The surface this nanobody covers is made up of one face of a helix, a loop and the edge of a neighbouring strand. It belongs to a putative small-conductance mechanosensitive channel from Sphingomonadaceae, possibly just one domain of it. All structures and binding outcomes here are predictions, with no measurements behind them.

Target: MLGTVFLYVDPTADVARIRAKLVEVTTANARWDKRVVLLQVTDHRADALELRCLLSARNAGVAFDLRCDVREAMLDFLRTEMPEALVRGRQRIETAEGAAMVPFTRPSDAAG

Starting nanobody: EVQLVESGGGLVQAGGSLRLSCVASGIGASIDNMAWYRQPPGNERDWVATIVYDVTGYADSVKGRFTVSRDNAKNTLYLQMNSLEPEDTATYYCWDMLQQIWGQGTLVTVSS

Numbering is sequential along each chain, not Kabat or IMGT. Swaps are always in the nanobody, and each mutant is built on and compared with the reference, the best design so far.

## Mutant 1

Asn33Tyr in CDR1 comes with Trp95Glu and Leu98Val in CDR3. Asn33 grazes target Leu38, Leu98 rests against it, and Trp95 hydrogen-bonds to the target's Arg35 backbone. The predicted verdict is an impaired binder, with no reliable pose. Glutamate cannot replace tryptophan's hydrogen-bond donor, which may contribute.

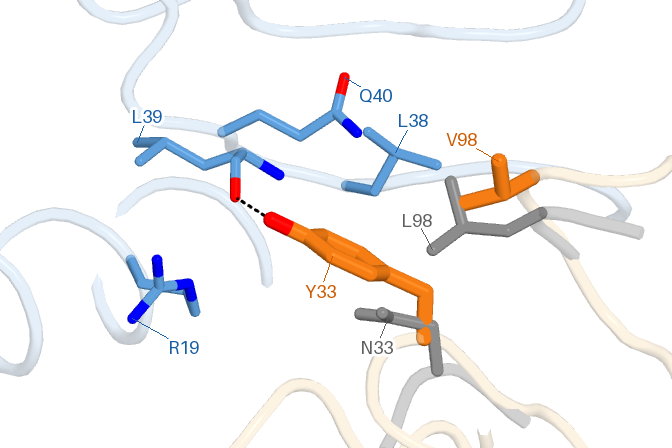
Asn33Tyr and Leu98Val near target Leu38 and Gln40, with old side chains gray, new ones orange and target residues blue. Dashes in these pictures mark polar contacts in a single prediction; the text counts only contacts that most of the models share.

## Mutant 2

Val52Gln, Val55Ile and Gly57Leu all sit in CDR2. Val52 touches target Arg19 and Leu38, Val55 covers Arg19, Ala20 and Val23, and Gly57 skims Val23. With these in place, the target is predicted to be engaged worse than by the reference. Placement becomes uncertain, perhaps because larger side chains crowd the helix.

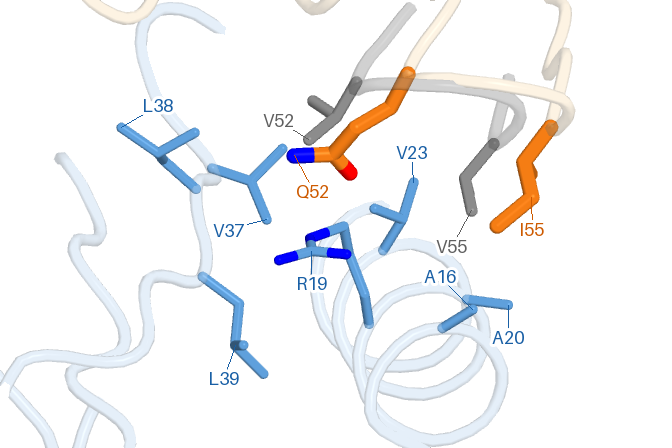
Val52Gln and Val55Ile near target Arg19, Ala20, Val23 and Leu38.

## Mutant 3

Val52Glu and Gly57Trp revisit the same contacts, while Tyr53Gln replaces a ring lying against target Arg19. For this trio, computed binding is lower. No dependable pose emerges, so offering arginine an acidic partner apparently does not offset the other changes.

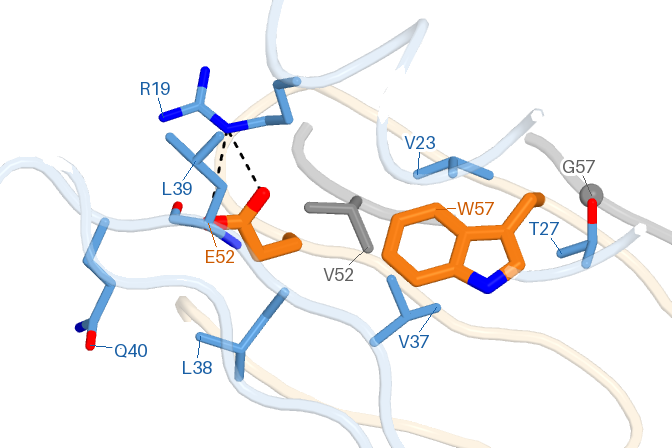
Val52Glu and Gly57Trp near target Arg19, Val23 and Thr27.

## Mutant 4

Asn33Ile and Trp95Asp alter the residues facing target Leu38 and Arg35, and Met97Trp replaces a CDR3 side chain lying on Val36 and Val37. On this prediction, the swaps would make binding weaker. The complex is unresolved, and either a lost donor or extra bulk could explain it.

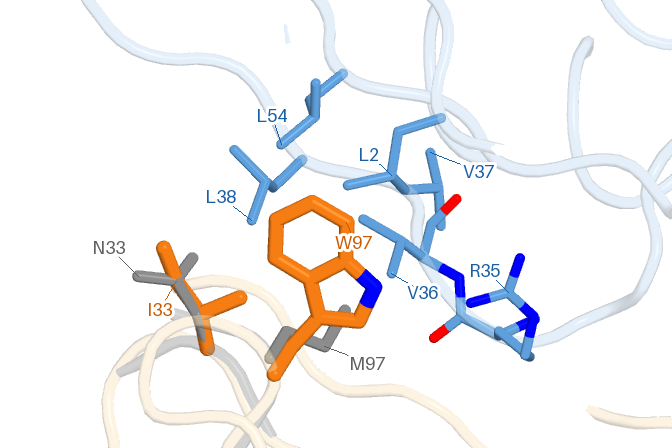
Met97Trp and Asn33Ile, overlaid on the reference pose, near target Val36, Val37 and Leu38.

## Mutant 5

Val52Leu and Val55Leu lengthen the valines beside target Arg19, while Trp95Asp again removes the donor to the Arg35 backbone. The model returns impaired binding and no trustworthy pose. Every mutant with an acid at 95 fares this way, though none isolates it.

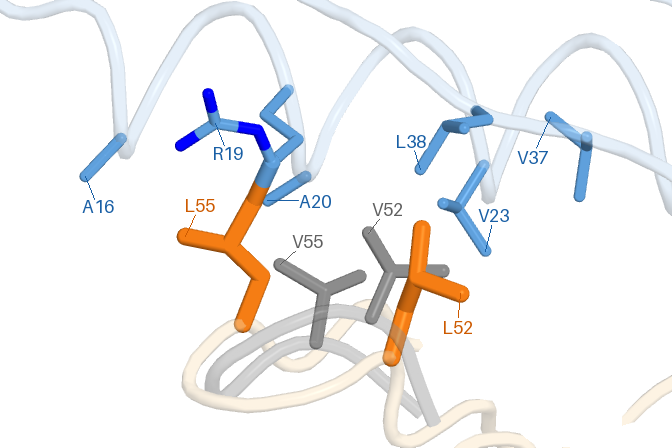
Val52Leu and Val55Leu near target Arg19, Ala20, Val23 and Leu38.

## Mutant 6

Met97Trp now comes alone, at the contact with target Val36 and Val37. Following this swap, the target is expected to be bound worse than by the reference. This change suffices to unsettle the pose, probably because a rigid indole cannot follow the strand as flexible methionine does.

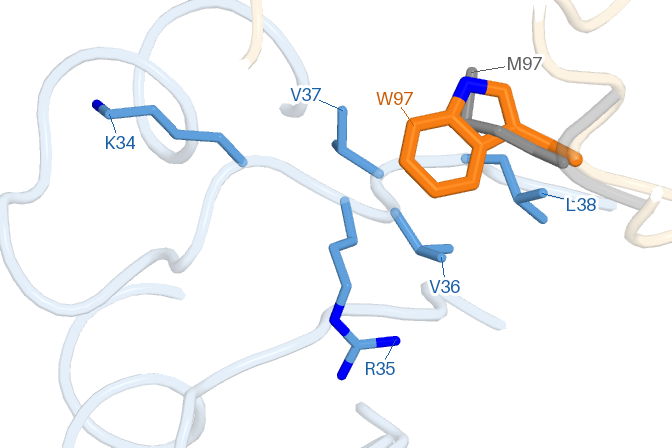
Met97Trp, overlaid on the reference pose, near target Arg35, Val36 and Val37.

## Mutant 7

Asp32Asn neutralizes a CDR1 residue that has no lasting contact with the target. The predicted verdict is a greatly improved binder, and it becomes the reference. Asn32 stays off the target too, but the pose shifts and nanobody Val52 picks up target Val23. The effect looks indirect, perhaps through loop shape or charge.

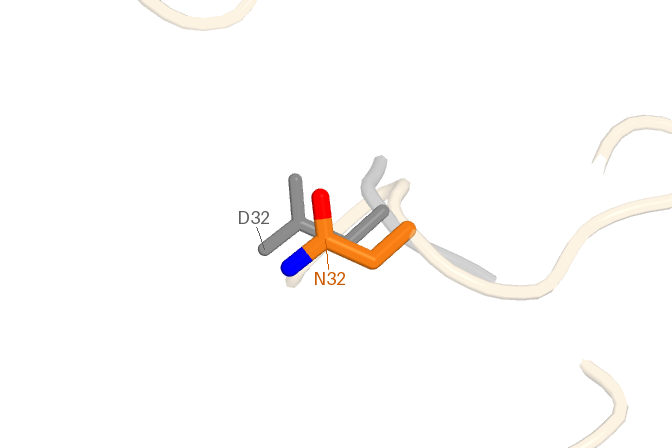
Asp32Asn, with no target residue close enough to draw.

## Mutant 8

Val55Leu lengthens a side chain now on target Ala20 and Val23, and Met97Val shortens one spanning Arg35 through Val37. With both in place, modelled engagement is far worse than the reference's. No clear pose survives. Leucine may crowd the helix, or valine may fall short of the strand.

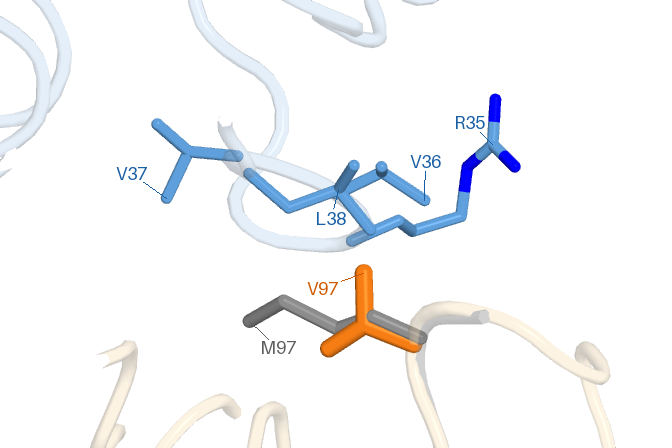
Met97Val, overlaid on the reference pose, near target Arg35 through Leu38.

## Mutant 9

Asn33Gly and Leu98Ile change residues that both now press on target Leu38, and Tyr53Leu removes the ring from Arg19. For this set, predicted binding is much lower. The nanobody finds no settled position, plausibly because helix and strand packing suffer together.

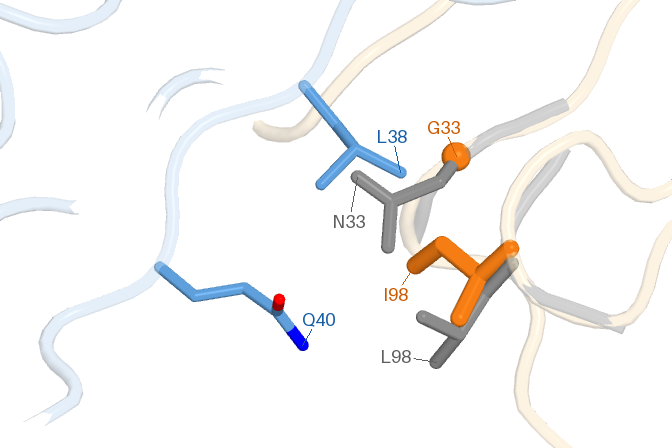
Leu98Ile and Asn33Gly, overlaid on the reference pose, near target Leu38 and Gln40.

## Mutant 10

Asn33Asp adds charge, with little change in shape, to a residue touching target Leu38. On this prediction, it would make binding much weaker. The pose is no longer reliable, and the likely cost is stripping water from a carboxylate beside a hydrocarbon side chain.

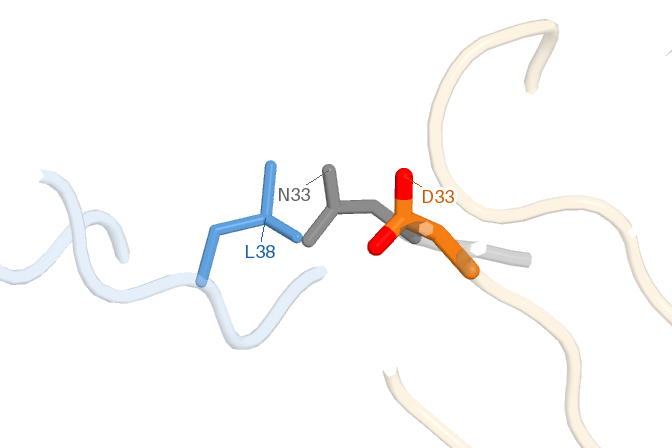
Asn33Asp beside target Leu38.

## Mutant 11

Leu98Trp enlarges the CDR3 partner of target Leu38. The model gives severely impaired binding, without a credible pose. Both residues are hydrophobic, so shape is the likelier problem.

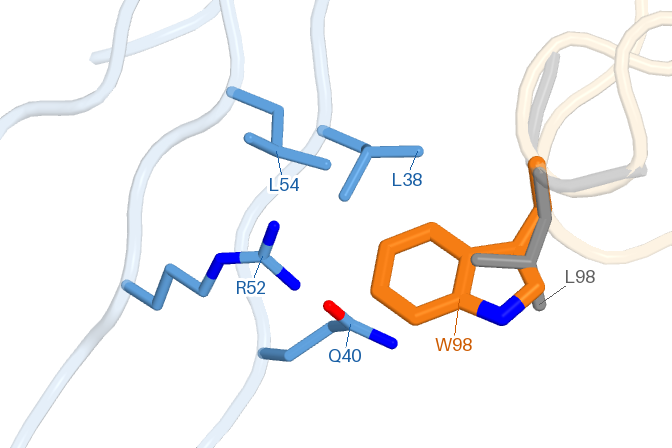
Leu98Trp, overlaid on the reference pose, near target Leu38, Gln40, Arg52 and Leu54.

## Mutant 12

Gly57Ala in CDR2 and Gln99Asn in CDR3 change residues with no persistent target contact in the reference. Following these swaps, the target is expected to be bound far better, and both carry forward. Ala57 meets target Thr27, framework Trp47 regains a contact with target Trp32, and Asn99 stays clear. A methyl filling a small gap is plausible, but neither swap is tested alone.

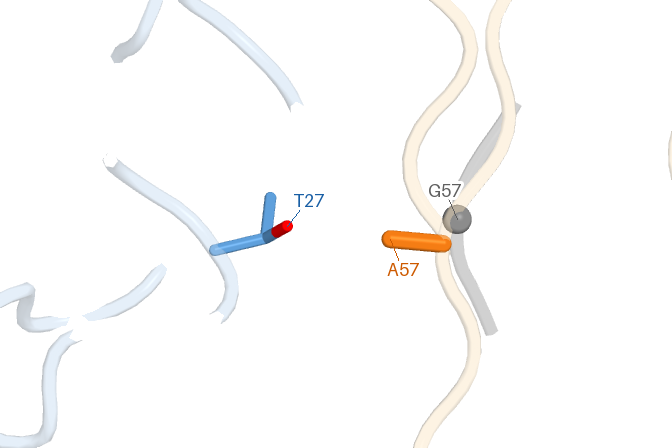
Gly57Ala beside target Thr27.

## Mutant 13

Tyr53Asp, Met97Leu and Leu98Asn replace the partners of target Arg19, Arg35 through Val37, and Leu38, respectively. The computed verdict is a badly impaired binder with an uncertain pose. Trading nonpolar surface for polar groups at 53 and 98 may be responsible.

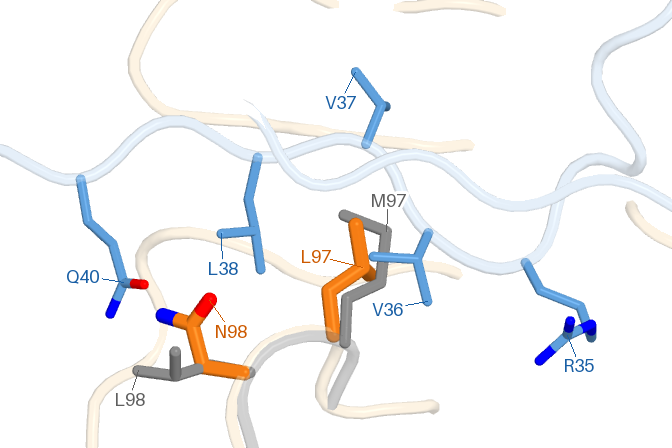
Met97Leu and Leu98Asn, overlaid on the reference pose, near target Arg35 through Leu38.

## Mutant 14

Val52Glu and Tyr53Lys put charges where valine touches target Arg19 and Val23 and tyrosine touches Arg19. With these in place, predicted engagement is far worse than the reference's. No firm pose appears. Lysine may repel the arginine, and glutamate probably suits Val23 poorly.

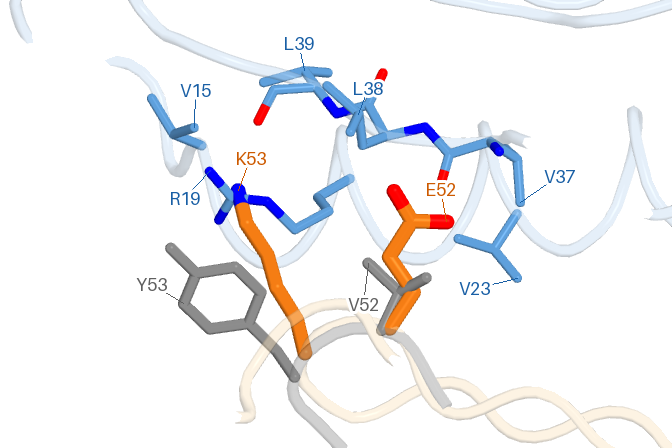
Val52Glu and Tyr53Lys, overlaid on the reference pose, near target Arg19 and Val23.

## Mutant 15

Asn32Asp restores the original acid at a noncontacting position, Tyr53Gly strips the ring from target Arg19, and Met97Gln alters the contact with Arg35 through Val37. For this combination, modelled binding is much lower. The pose shifts and Gly53 loses Arg19, while Gln97 touches Val36 and hydrogen-bonds to the Val37 backbone. That bond apparently cannot make up for the rest, which includes undoing an earlier gain.

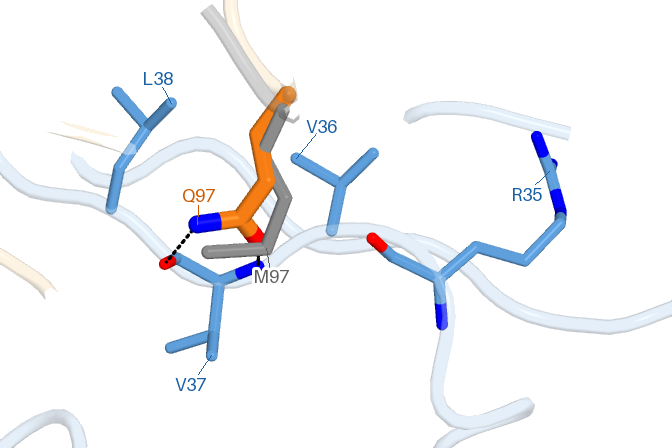
Met97Gln near target Val36 and Val37.

## Mutant 16

Ile31Val trims a CDR1 residue off the interface, Val55Ala trims the contact with target Ala20 and Val23, and Gln100Arg changes a CDR3 residue brushing target Leu2. On this prediction, they would make binding stronger, and all three join the reference. Each position keeps the contacts it had, so these do not explain the gain. Alanine may fit the helix more comfortably, but that swap is not isolated.

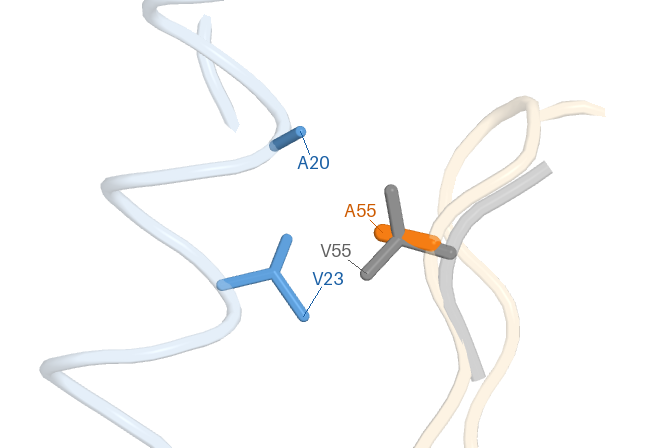
Val55Ala against target Ala20 and Val23.

## Mutant 17

Tyr53Asp, alone this time, replaces the ring on target Arg19. The model reports strongly impaired binding, even though Asp53 keeps touching Arg19 and forms a salt bridge with it. In CDR3, Leu98 loses target Leu38, and Met97 trades Arg35 for Leu38. The ion pair seems a poor substitute for a broad aromatic face and the original strand packing.

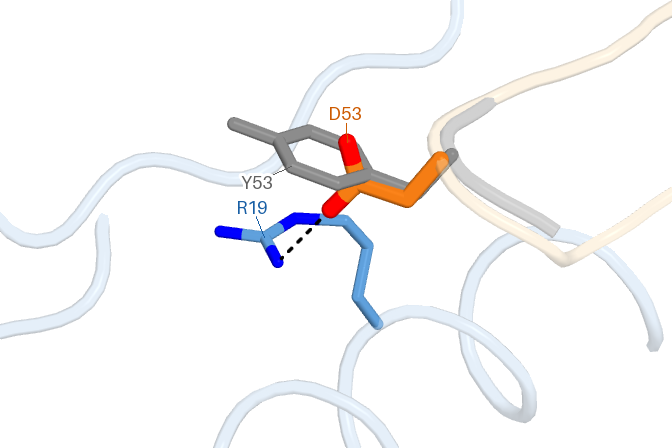
Tyr53Asp beside target Arg19.

## Mutant 18

Thr50Phe enlarges a CDR2 residue that only skims target Trp32, Lys34 and Val37. Following this swap, the target is expected to be bound far worse than by the reference. Phe50 settles against Trp32 and Val37, and nanobody Arg100 leans on target Leu2, but framework Trp47 loses Trp32. The new ring may displace a better contact.

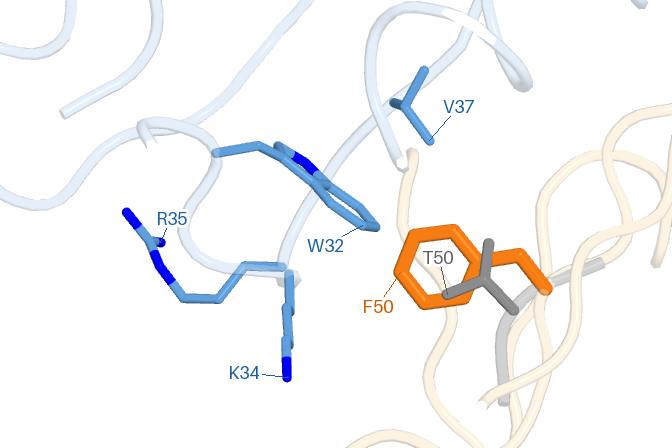
Thr50Phe near target Trp32, Lys34 and Val37.

## What this target wants

The best design is mutant 16, carrying Ile31Val, Asp32Asn, Val55Ala, Gly57Ala, Gln99Asn and Gln100Arg. It has a confidently modelled interface and is predicted to bind far better than the start.

Final nanobody: EVQLVESGGGLVQAGGSLRLSCVASGIGASVNNMAWYRQPPGNERDWVATIVYDATAYADSVKGRFTVSRDNAKNTLYLQMNSLEPEDTATYYCWDMLNRIWGQGTLVTVSS

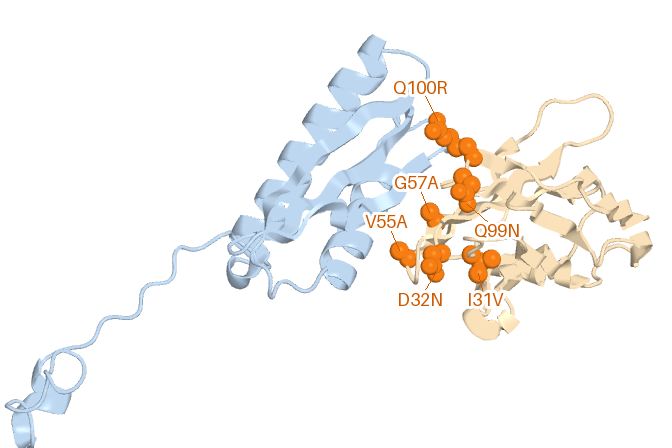
The final complex, with the target pale blue, the nanobody pale orange and side chains that differ from the start as orange spheres.

Along the target's helix, the predictions favor compact nonpolar side chains: Val52 on Arg19 and Val23, Ala55 on Ala20 and Val23, and Ala57 on Thr27. Beside them, aromatic Tyr53 suits Arg19 better than an acid does.

At the target's loop, they favor keeping nanobody Tyr37 and Trp95 hydrogen-bonded to the backbones of Lys34 and Arg35, and Trp47 against Trp32 and Lys34, although these nanobody residues are never swapped individually. The target's strand takes flexible Met97 along Arg35 through Val37, with Leu98 and neutral Asn33 on Leu38.

The predictions disfavor acids at nanobody positions 32, 33 and 53 and large rings at 50, 97 and 98. They reward small adjustments that preserve the existing packing.